# Swapping residues on a nanobody against an XVIPCD domain-containing protein

## The starting design and how it sat

The starting design was a 118-residue nanobody (VHH), modelled against an XVIPCD domain-containing protein from Xanthomonas albilineans. The target sequence may represent a single domain of that protein. All structures and outcomes here were computed predictions, and real binding may differ.

Target sequence: HPDHALNQSIRAQVERLHTRNGICPTNKTLDHLTASVALNARESGLARVDQLHFNADKSAILAERKSDGFDFLPRFSSTNIQQAMQTPPEQAYQQMAAETQRQADAQQMIQQQMAQSRQGPSQGR

Starting nanobody: QVKLEESGGGLVQAGGSLRLSCAASGRTSSGVYDGWFRQTPGKERELVAAINKFIDITHYADSVKGRFTISRDNAKSTVYLQMNSLKPEDTAVYYCAAISGLGEVKYWGPGTQVTVSS

Structure prediction before any mutation:
């Protein structure tokens, strides 16, 4: 399942972010932060998360998708840490799965429009 | 509603320097990046520089790297663009912008003219 790979990657990154900053996170902290970071990344359209950052006062985590030739700026999503600790992980994962499905449905609709474009741009030449 | 206002534009000789300022008012802290775009007549606006509001990471167009520096003063809700070693091809209207984490501009300033004479 595509969300599993993203979630595993984010969990490892959350742990590394904390240990690089001298913080030993509890399993509860890892569960909560992973779920909310994953949800916010999916809602922002990030197919992968390349790096996590704390903001200056460590009140938020930014998830970065580095630029890859389709975008001129790296893309970010933001997760408020206090809000994440107040959000049950299973609730965040349920919302993430729903968002993943919505994005897949939207992409399928776009591909159907391109395949059915009788009035769209010509592919001439 | 966020209002962005640029200042510091004007006429300068090639090789000179200018510092642009962008003050944000109203509902501040929108977006993830503050940035500067520029536009010459007949062309699309191009990103010049952007700074992440939360983690102090910056990006520059290749044409301005090493010459321009973007910075931010959080206490004043102001973003600066220091432009050194200006060239005639830097002549443009410069726009301050609040940019989402998805790279979309949420708010534009009205723009300030920068003219670099040879």
């Amino acid at each position: 399942h595509p969300d599993h790979a993203l979630n595993q990657s984010i969990r490892a990154q959350v742990e590394r972010l904390h240990t690089r900053n001298g913080i030993c996170p509890t399993n509860k902290t890892l569960d909560h932060l992973t779920a909310s970071v994953a949800l916010n990344a999916r809602e922002s359209g990030l197919a992968r998360v390349d790096q996590l950052h704390f903001n200056a006062d460590k009140s938020a985590i930014l998830a970065e998708r580095k630029s890859d030739g389709f975008d001129f700026l790296p893309r970010f999503s933001s997760t408020n840490i206090q809000q994440a600790m107040q959000t049950p992980p299973e609730q965040a994962y349920q919302q993430m799965a729903a968002e993943t499905q919505r994005q897949a449905d939207a992409q399928q609709m776009i591909q159907q429009q391109m395949a059915q474009s009788r009035q769209g741009p010509s592919q001439g030449r | 509603q966020v209002k962005l206002e640029e200042s510091g534009g004007g006429l300068v000789q090639a090789g000179g320097s200018l510092r642009l300022s962008c003050a944000a008012s109203g509902r501040t802290s929108s977006g993830v990046y503050d940035g500067w775009f520029r536009q010459t007549p007949g062309k699309e606006r191009e990103l010049v520089a952007a700074i992440n509001k939360f983690i102090d990471i910056t990006h520059y167009a290749d044409s301005v790297k090493g010459r321009f520096t973007i910075s931010r003063d959080n206490a004043k809700s102001t973003v600066y663009l220091q432009m050194n070693s200006l060239k005639p091809e830097d002549t443009a209207v410069y726009y301050c912008a609040a940019i989402s984490g998805l790279g979309e501009v949420k708010y534009w300033g009205p723009g300030t003219q920068v003219t670099v004479s040879s």

Residues are numbered sequentially along each chain, not by an antibody scheme.

The nanobody sat across the target's strands and an adjoining loop, centred on target Leu73 in the loop and target Phe76 in the strand that follows. In the binder's CDR1, Val32 rested on target Phe76, while Tyr33 lay against target Leu73 and Phe76 and hydrogen-bonded to the backbone of target Pro74. In CDR2, Phe54 met target Leu62, Ile55 met target His53 and Phe76, and His59 covered target Leu73 and Pro74.

Binder Leu47, Ala50 and Ile99 also gathered around target Leu73. In CDR3, Gly101 made a backbone-to-backbone hydrogen bond with target Phe76, and Leu102 leaned on target Ser44, a helix residue, while making a backbone hydrogen bond to target Arg75. This design served as the current lead when the trials began.

## CDR1 and CDR2 around target Phe76

Trial 1 was p.Tyr33Lys, and versus the current lead this variant was predicted to be a far weaker binder. The CDR1 tyrosine had spanned target Leu73 and Phe76 and bonded to the backbone at Pro74. With lysine there, the nanobody could not be placed on the target with confidence. A flexible, charged chain was probably a poor substitute for a flat ring between hydrophobic side chains, and the swap was dropped.

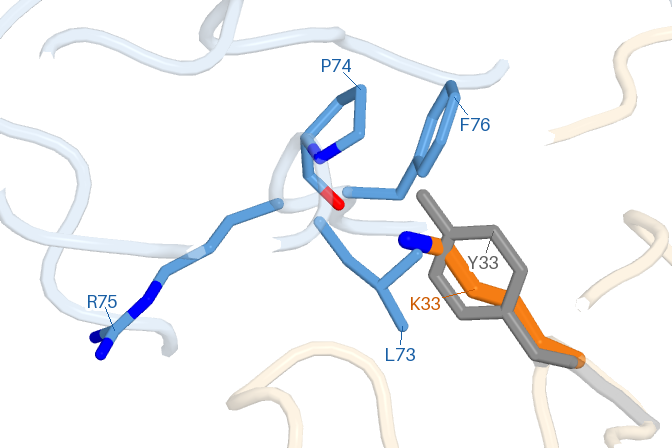
The p.Tyr33Lys variant laid onto the earlier design's pose, with the old side chain in gray, the new one in orange, and target Leu73, Pro74, Arg75 and Phe76 in blue. The close-ups each come from a single predicted structure, whose polar contacts are dashed; the text follows the consensus of the predictions, so the two can differ.

Trial 2 made p.Asn52Trp in CDR2, which, per the model, probably lowered affinity by a large margin. The asparagine had only grazed target Leu62 and Phe76, and the tryptophan variant had no dependable pose. Although a large ring can suit such hydrophobic neighbours, there may have been too little room for one here. The binder kept Asn52.

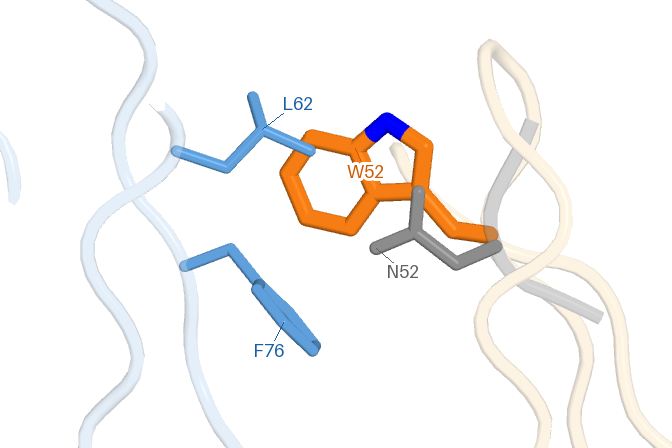
Close-up of p.Asn52Trp with target Leu62 and Phe76.

Trial 3 tested p.Tyr33Ser, and its predicted classification was strongly affinity-reducing. No reliable arrangement emerged to replace the tyrosine's contacts with target Leu73, Pro74 and Phe76. Serine retains a hydroxyl, but it has neither the reach nor the broad nonpolar face of tyrosine, so it presumably left this patch uncovered. The swap was set aside.

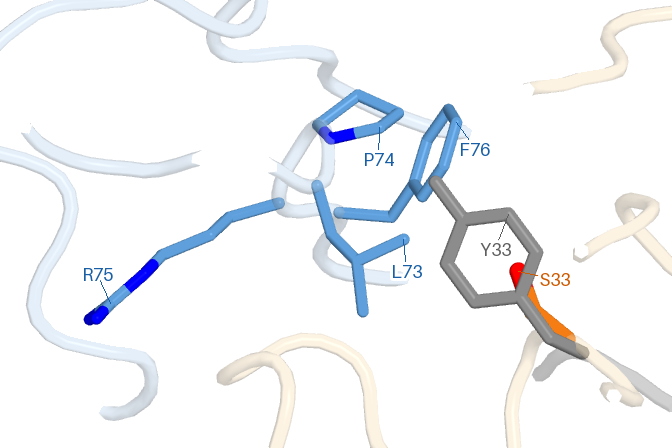
Close-up of p.Tyr33Ser with target Leu73, Pro74, Arg75 and Phe76.

Trial 4 introduced p.Ile55Pro, which was predicted to leave the nanobody a far poorer binder than the current lead. The CDR2 isoleucine had nestled against target His53 and Phe76, whereas the proline variant's position on the target was uncertain. Proline offers less reach and restricts the backbone, so lost packing, a distorted loop or both could have been responsible. Binder Ile55 stayed.

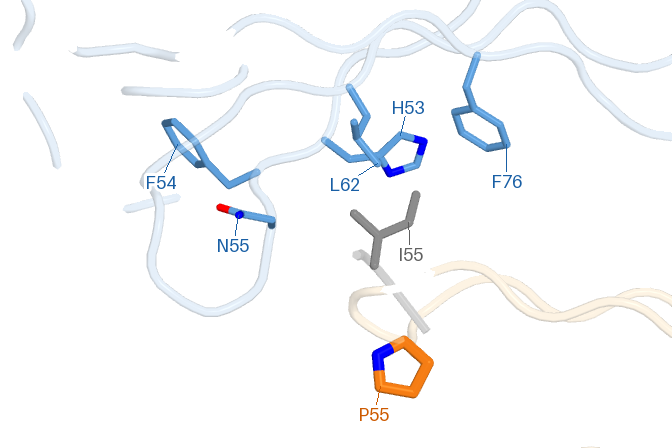
The p.Ile55Pro variant laid onto the earlier design's pose, with target His53, Phe54, Asn55, Leu62 and Phe76.

Trial 5 was p.Tyr33Val, and next to the current lead it was expected to be much the weaker binder. The variant gave no trustworthy pose from which to read new contacts. Valine is nonpolar but short, and probably could not bridge target Leu73 and Phe76 as the tyrosine had. Hydrophobic character alone seemed insufficient, and the swap was not kept.

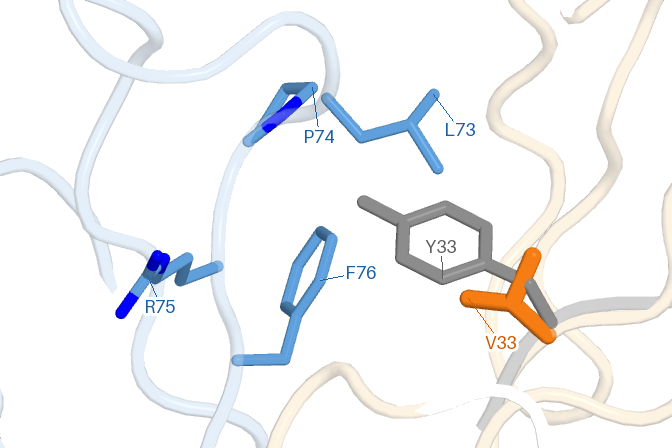
The p.Tyr33Val variant laid onto the earlier design's pose, with target Leu73, Pro74, Arg75 and Phe76.

Trial 6 made p.Tyr33Met, which the model suggested lowered affinity, though less severely than the earlier swaps at this position. Again the nanobody had no well-defined seat. Methionine is long and uncharged, so it may have replaced part of the tyrosine's cover over target Leu73 and Phe76, but it lacks a rigid, flat face. The current lead was unchanged.

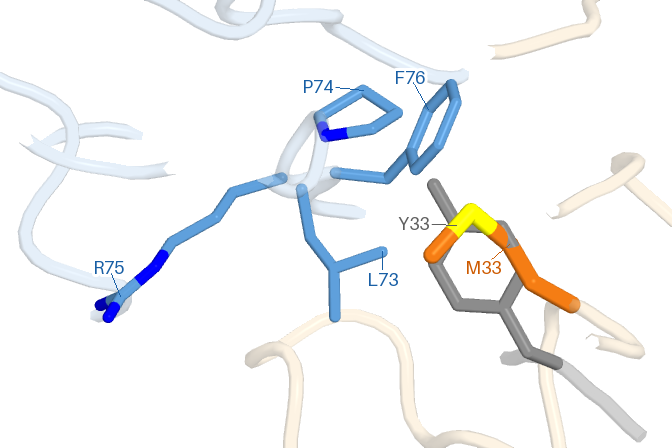
Close-up of p.Tyr33Met with target Leu73, Pro74, Arg75 and Phe76.

## CDR3 beside the target's strand and helix

Trial 7 tested p.Gly101Tyr, which the prediction classed as strongly affinity-reducing. The glycine had paired its backbone with that of target Phe76, and the tyrosine variant could not be confidently positioned. Glycine allows a close approach and backbone angles that other residues find costly. A bulky ring may have blocked that approach or reshaped CDR3, and the binder retained Gly101.

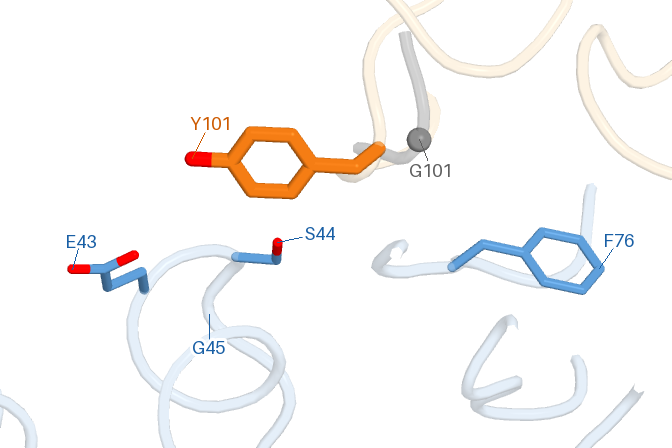
Close-up of p.Gly101Tyr with target Glu43, Ser44, Gly45 and Phe76.

Trial 8 introduced p.Leu102Ile, predicted to leave binding about unchanged against the current lead. The leucine had touched target Ser44 and made a backbone hydrogen bond to target Arg75. Isoleucine lay against both residues without that bond. The two side chains are alike in size and chemistry, and the added packing may have offset the lost bond. With no clear gain, binder Leu102 remained.

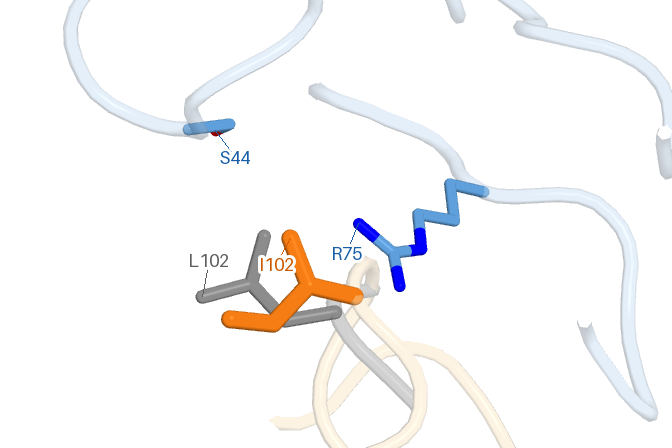
Close-up of p.Leu102Ile with target Ser44 and Arg75.

## CDR1 and CDR2 across the target's strands

Trial 9 combined p.Val32Ile + p.Tyr33Leu, and versus the current lead the pair gave a weaker predicted binder. Both original CDR1 residues had rested on target Phe76, with the tyrosine also reaching target Leu73 and Pro74. The new pose was too uncertain to assign contacts. Leucine may have been only a partial substitute for the ring, much like methionine, but the effects of the two swaps could not be separated. Neither was carried forward.

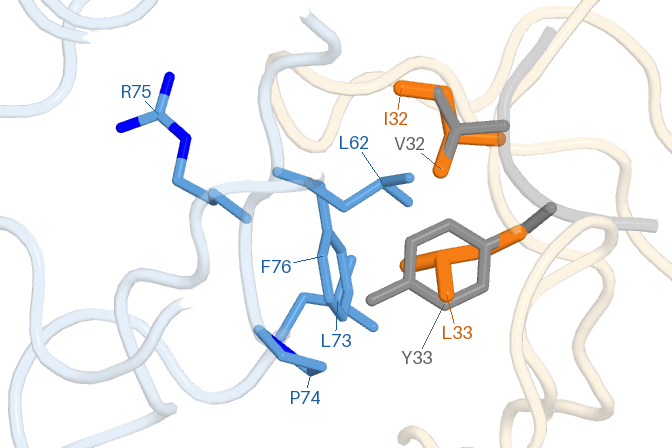
Close-up of p.Val32Ile + p.Tyr33Leu with target Leu62, Leu73, Pro74, Arg75 and Phe76.

Trial 10 made p.Ile57Gln in CDR2, and per the model it probably boosted affinity. The isoleucine had merely brushed target His53, while the glutamine made similarly faint contact with target Glu64, Pro74 and Phe76. A polar amide plausibly suited the neighbourhood of an acidic side chain, although such light contacts did not fully explain the gain. This variant became the current lead.

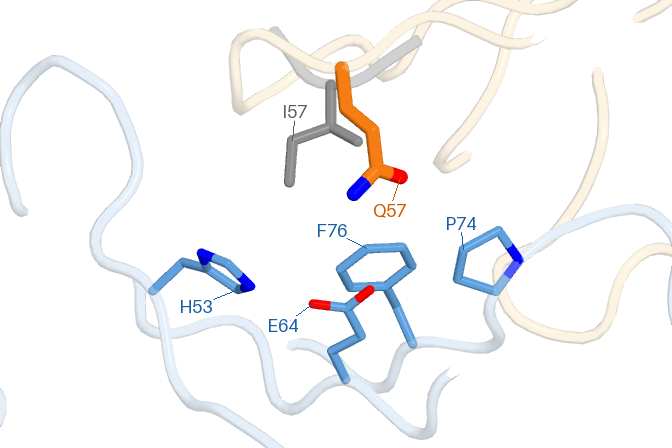
Close-up of p.Ile57Gln with target His53, Glu64, Pro74 and Phe76.

Trial 11 tested p.Tyr33Phe, and its computed classification was affinity-enhancing. Removing the hydroxyl gave up the hydrogen bond to the backbone of target Pro74. The ring stayed on target Leu73 and Phe76, however, and now also pressed against Pro74 itself. Together with the lysine, serine, valine, methionine and leucine variants, this suggested that the aromatic ring was what mattered and that the hydrogen bond was dispensable. Burying a hydroxyl means stripping water from it, a cost that a bond does not always repay. Phe33 joined Gln57 in the current lead.

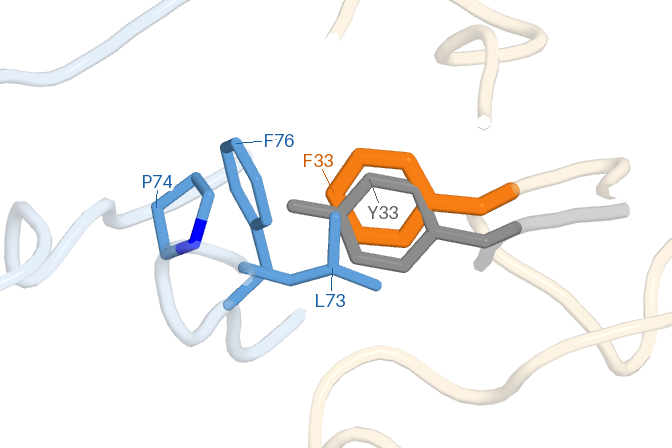
Close-up of p.Tyr33Phe with target Leu73, Pro74 and Phe76.

Trial 12 combined p.Ser30Gly + p.Val32Phe, predicted to make the nanobody a better binder than the current lead. In CDR1, position 30 had no lasting contact with the target as either serine or glycine. At binder position 32, valine had reached only target Phe76, whereas phenylalanine extended across target Leu62, Phe76 and Ser78. This wider cover of the strands was a plausible source of the gain, but glycine could also have helped the loop adjust, and neither swap was tested alone. Both entered the current lead.

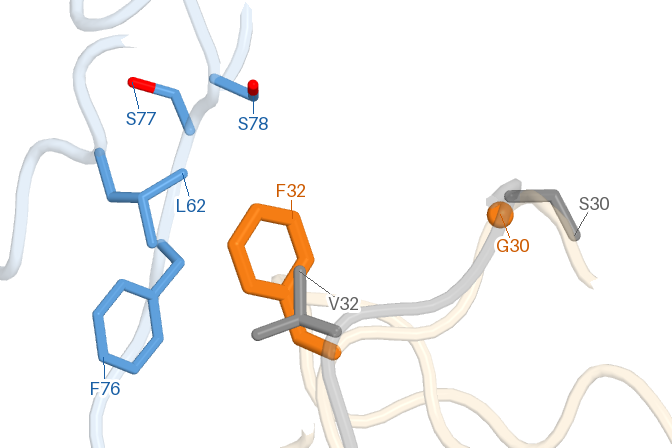
Close-up of p.Ser30Gly + p.Val32Phe with target Leu62, Phe76, Ser77 and Ser78.

## The target loop, the neighbouring strands and the flank of CDR3

Trial 13 was p.His59Ile, and versus the current lead it was expected to bind about equally well. In that lead, the CDR2 histidine lay along target Phe72, Leu73 and Pro74. Isoleucine kept target Leu73 and Pro74 but lost Phe72, and binder Ala50 also lost its contact with target Leu73. The contacts did not explain why these losses cost so little, though a nonpolar side chain is a reasonable match for this hydrophobic loop. The binder kept His59.

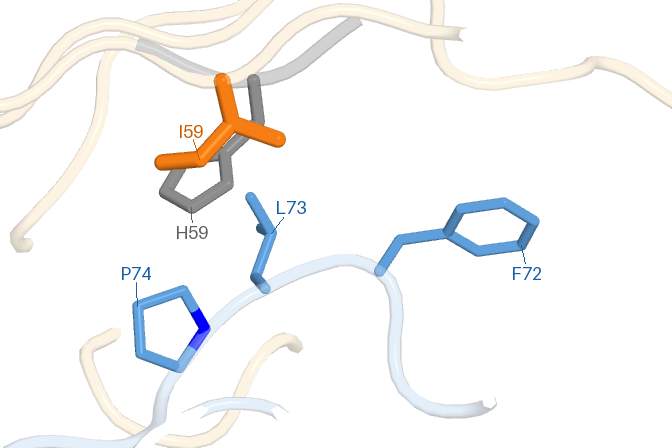
Close-up of p.His59Ile with target Phe72, Leu73 and Pro74.

Trial 14 combined p.Phe32Ile + p.Gln57Leu, which according to the model probably lowered affinity sharply. Binder Ile32 still met target Phe76 but no longer reached target Leu62 or Ser78. In the current lead, binder Gln57 had by now formed a hydrogen bond to target Glu64. Leucine could not make that bond and rested on target Phe76 instead. Elsewhere, binder His59 lost contact with target Pro74.

Reduced cover of the strands and loss of the polar pairing could both have contributed, and their shares could not be told apart. Simply placing hydrophobic side chains on target Phe76 appeared not to be enough. Both swaps were dropped.

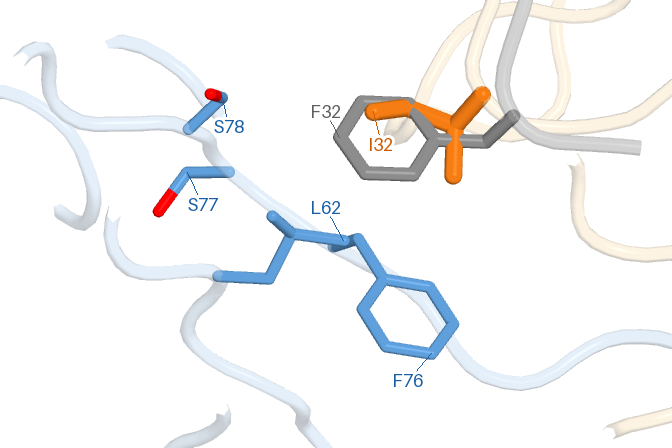
Close-up of p.Phe32Ile with target Leu62, Phe76, Ser77 and Ser78.

Trial 15 tested p.Val105Pro, and the prediction classed it as roughly affinity-neutral. Neither residue at this CDR3 position made sustained contact with the target. Unlike binder position 55, it had no interface packing to lose, and its backbone apparently tolerated proline. Binder Val105 was retained.

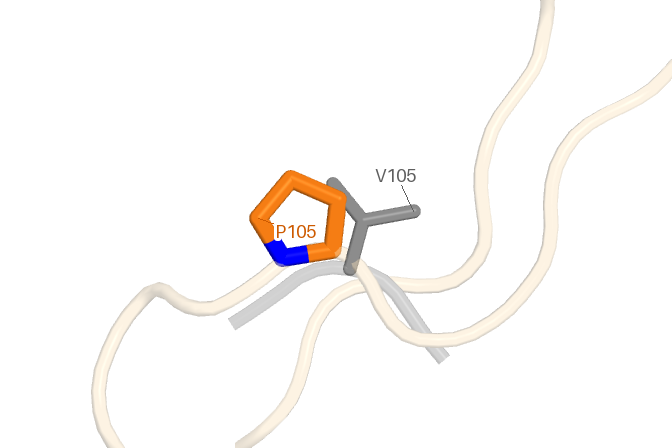
Close-up of p.Val105Pro, with no target residue near enough to be drawn.

## The interface as a whole

The best design overall came from trial 12 and carried p.Ser30Gly + p.Val32Phe + p.Tyr33Phe + p.Ile57Gln. It was predicted to be a far better binder than the starting nanobody, although confidence in its modelled interface was only moderate.

Final nanobody: QVKLEESGGGLVQAGGSLRLSCAASGRTSGGFFDGWFRQTPGKERELVAAINKFIDQTHYADSVKGRFTISRDNAKSTVYLQMNSLKPEDTAVYYCAAISGLGEVKYWGPGTQVTVSS

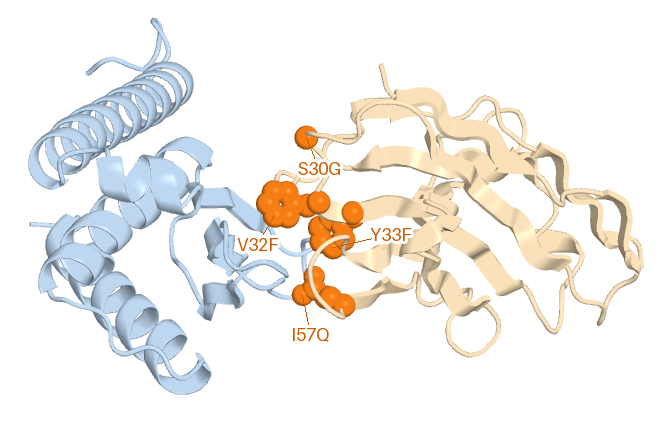
The whole final complex, with the target in pale blue, the binder in pale orange and the side chains that differ from the start as orange spheres.

The predictions favored broad hydrophobic cover of target Leu73 and Phe76. Binder position 33 called for an aromatic ring, with phenylalanine preferred to tyrosine. Phenylalanine was also favored at binder position 32, where it reached target Leu62 and Ser78, though it was only tested alongside binder Gly30. Around these rings, binder Phe54 and Ile55 covered the strands, while binder Leu47, Ala50, His59, Ala61 and Ile99 lined the target loop. Among those supporting positions, only 55 and 59 were varied.

Beyond the hydrophobic centre, the predictions favored glutamine at binder position 57, within hydrogen-bonding reach of target Glu64, and glycine at binder position 101, where the two backbones paired. The binder tolerated isoleucine at 59 or 102 and proline at 105 without clear benefit. The choices to avoid in the binder, as modelled, were non-aromatic side chains at 33 (especially small or charged ones), bulky rings at 52 or 101, proline at 55, and the combination of isoleucine at 32 with leucine at 57.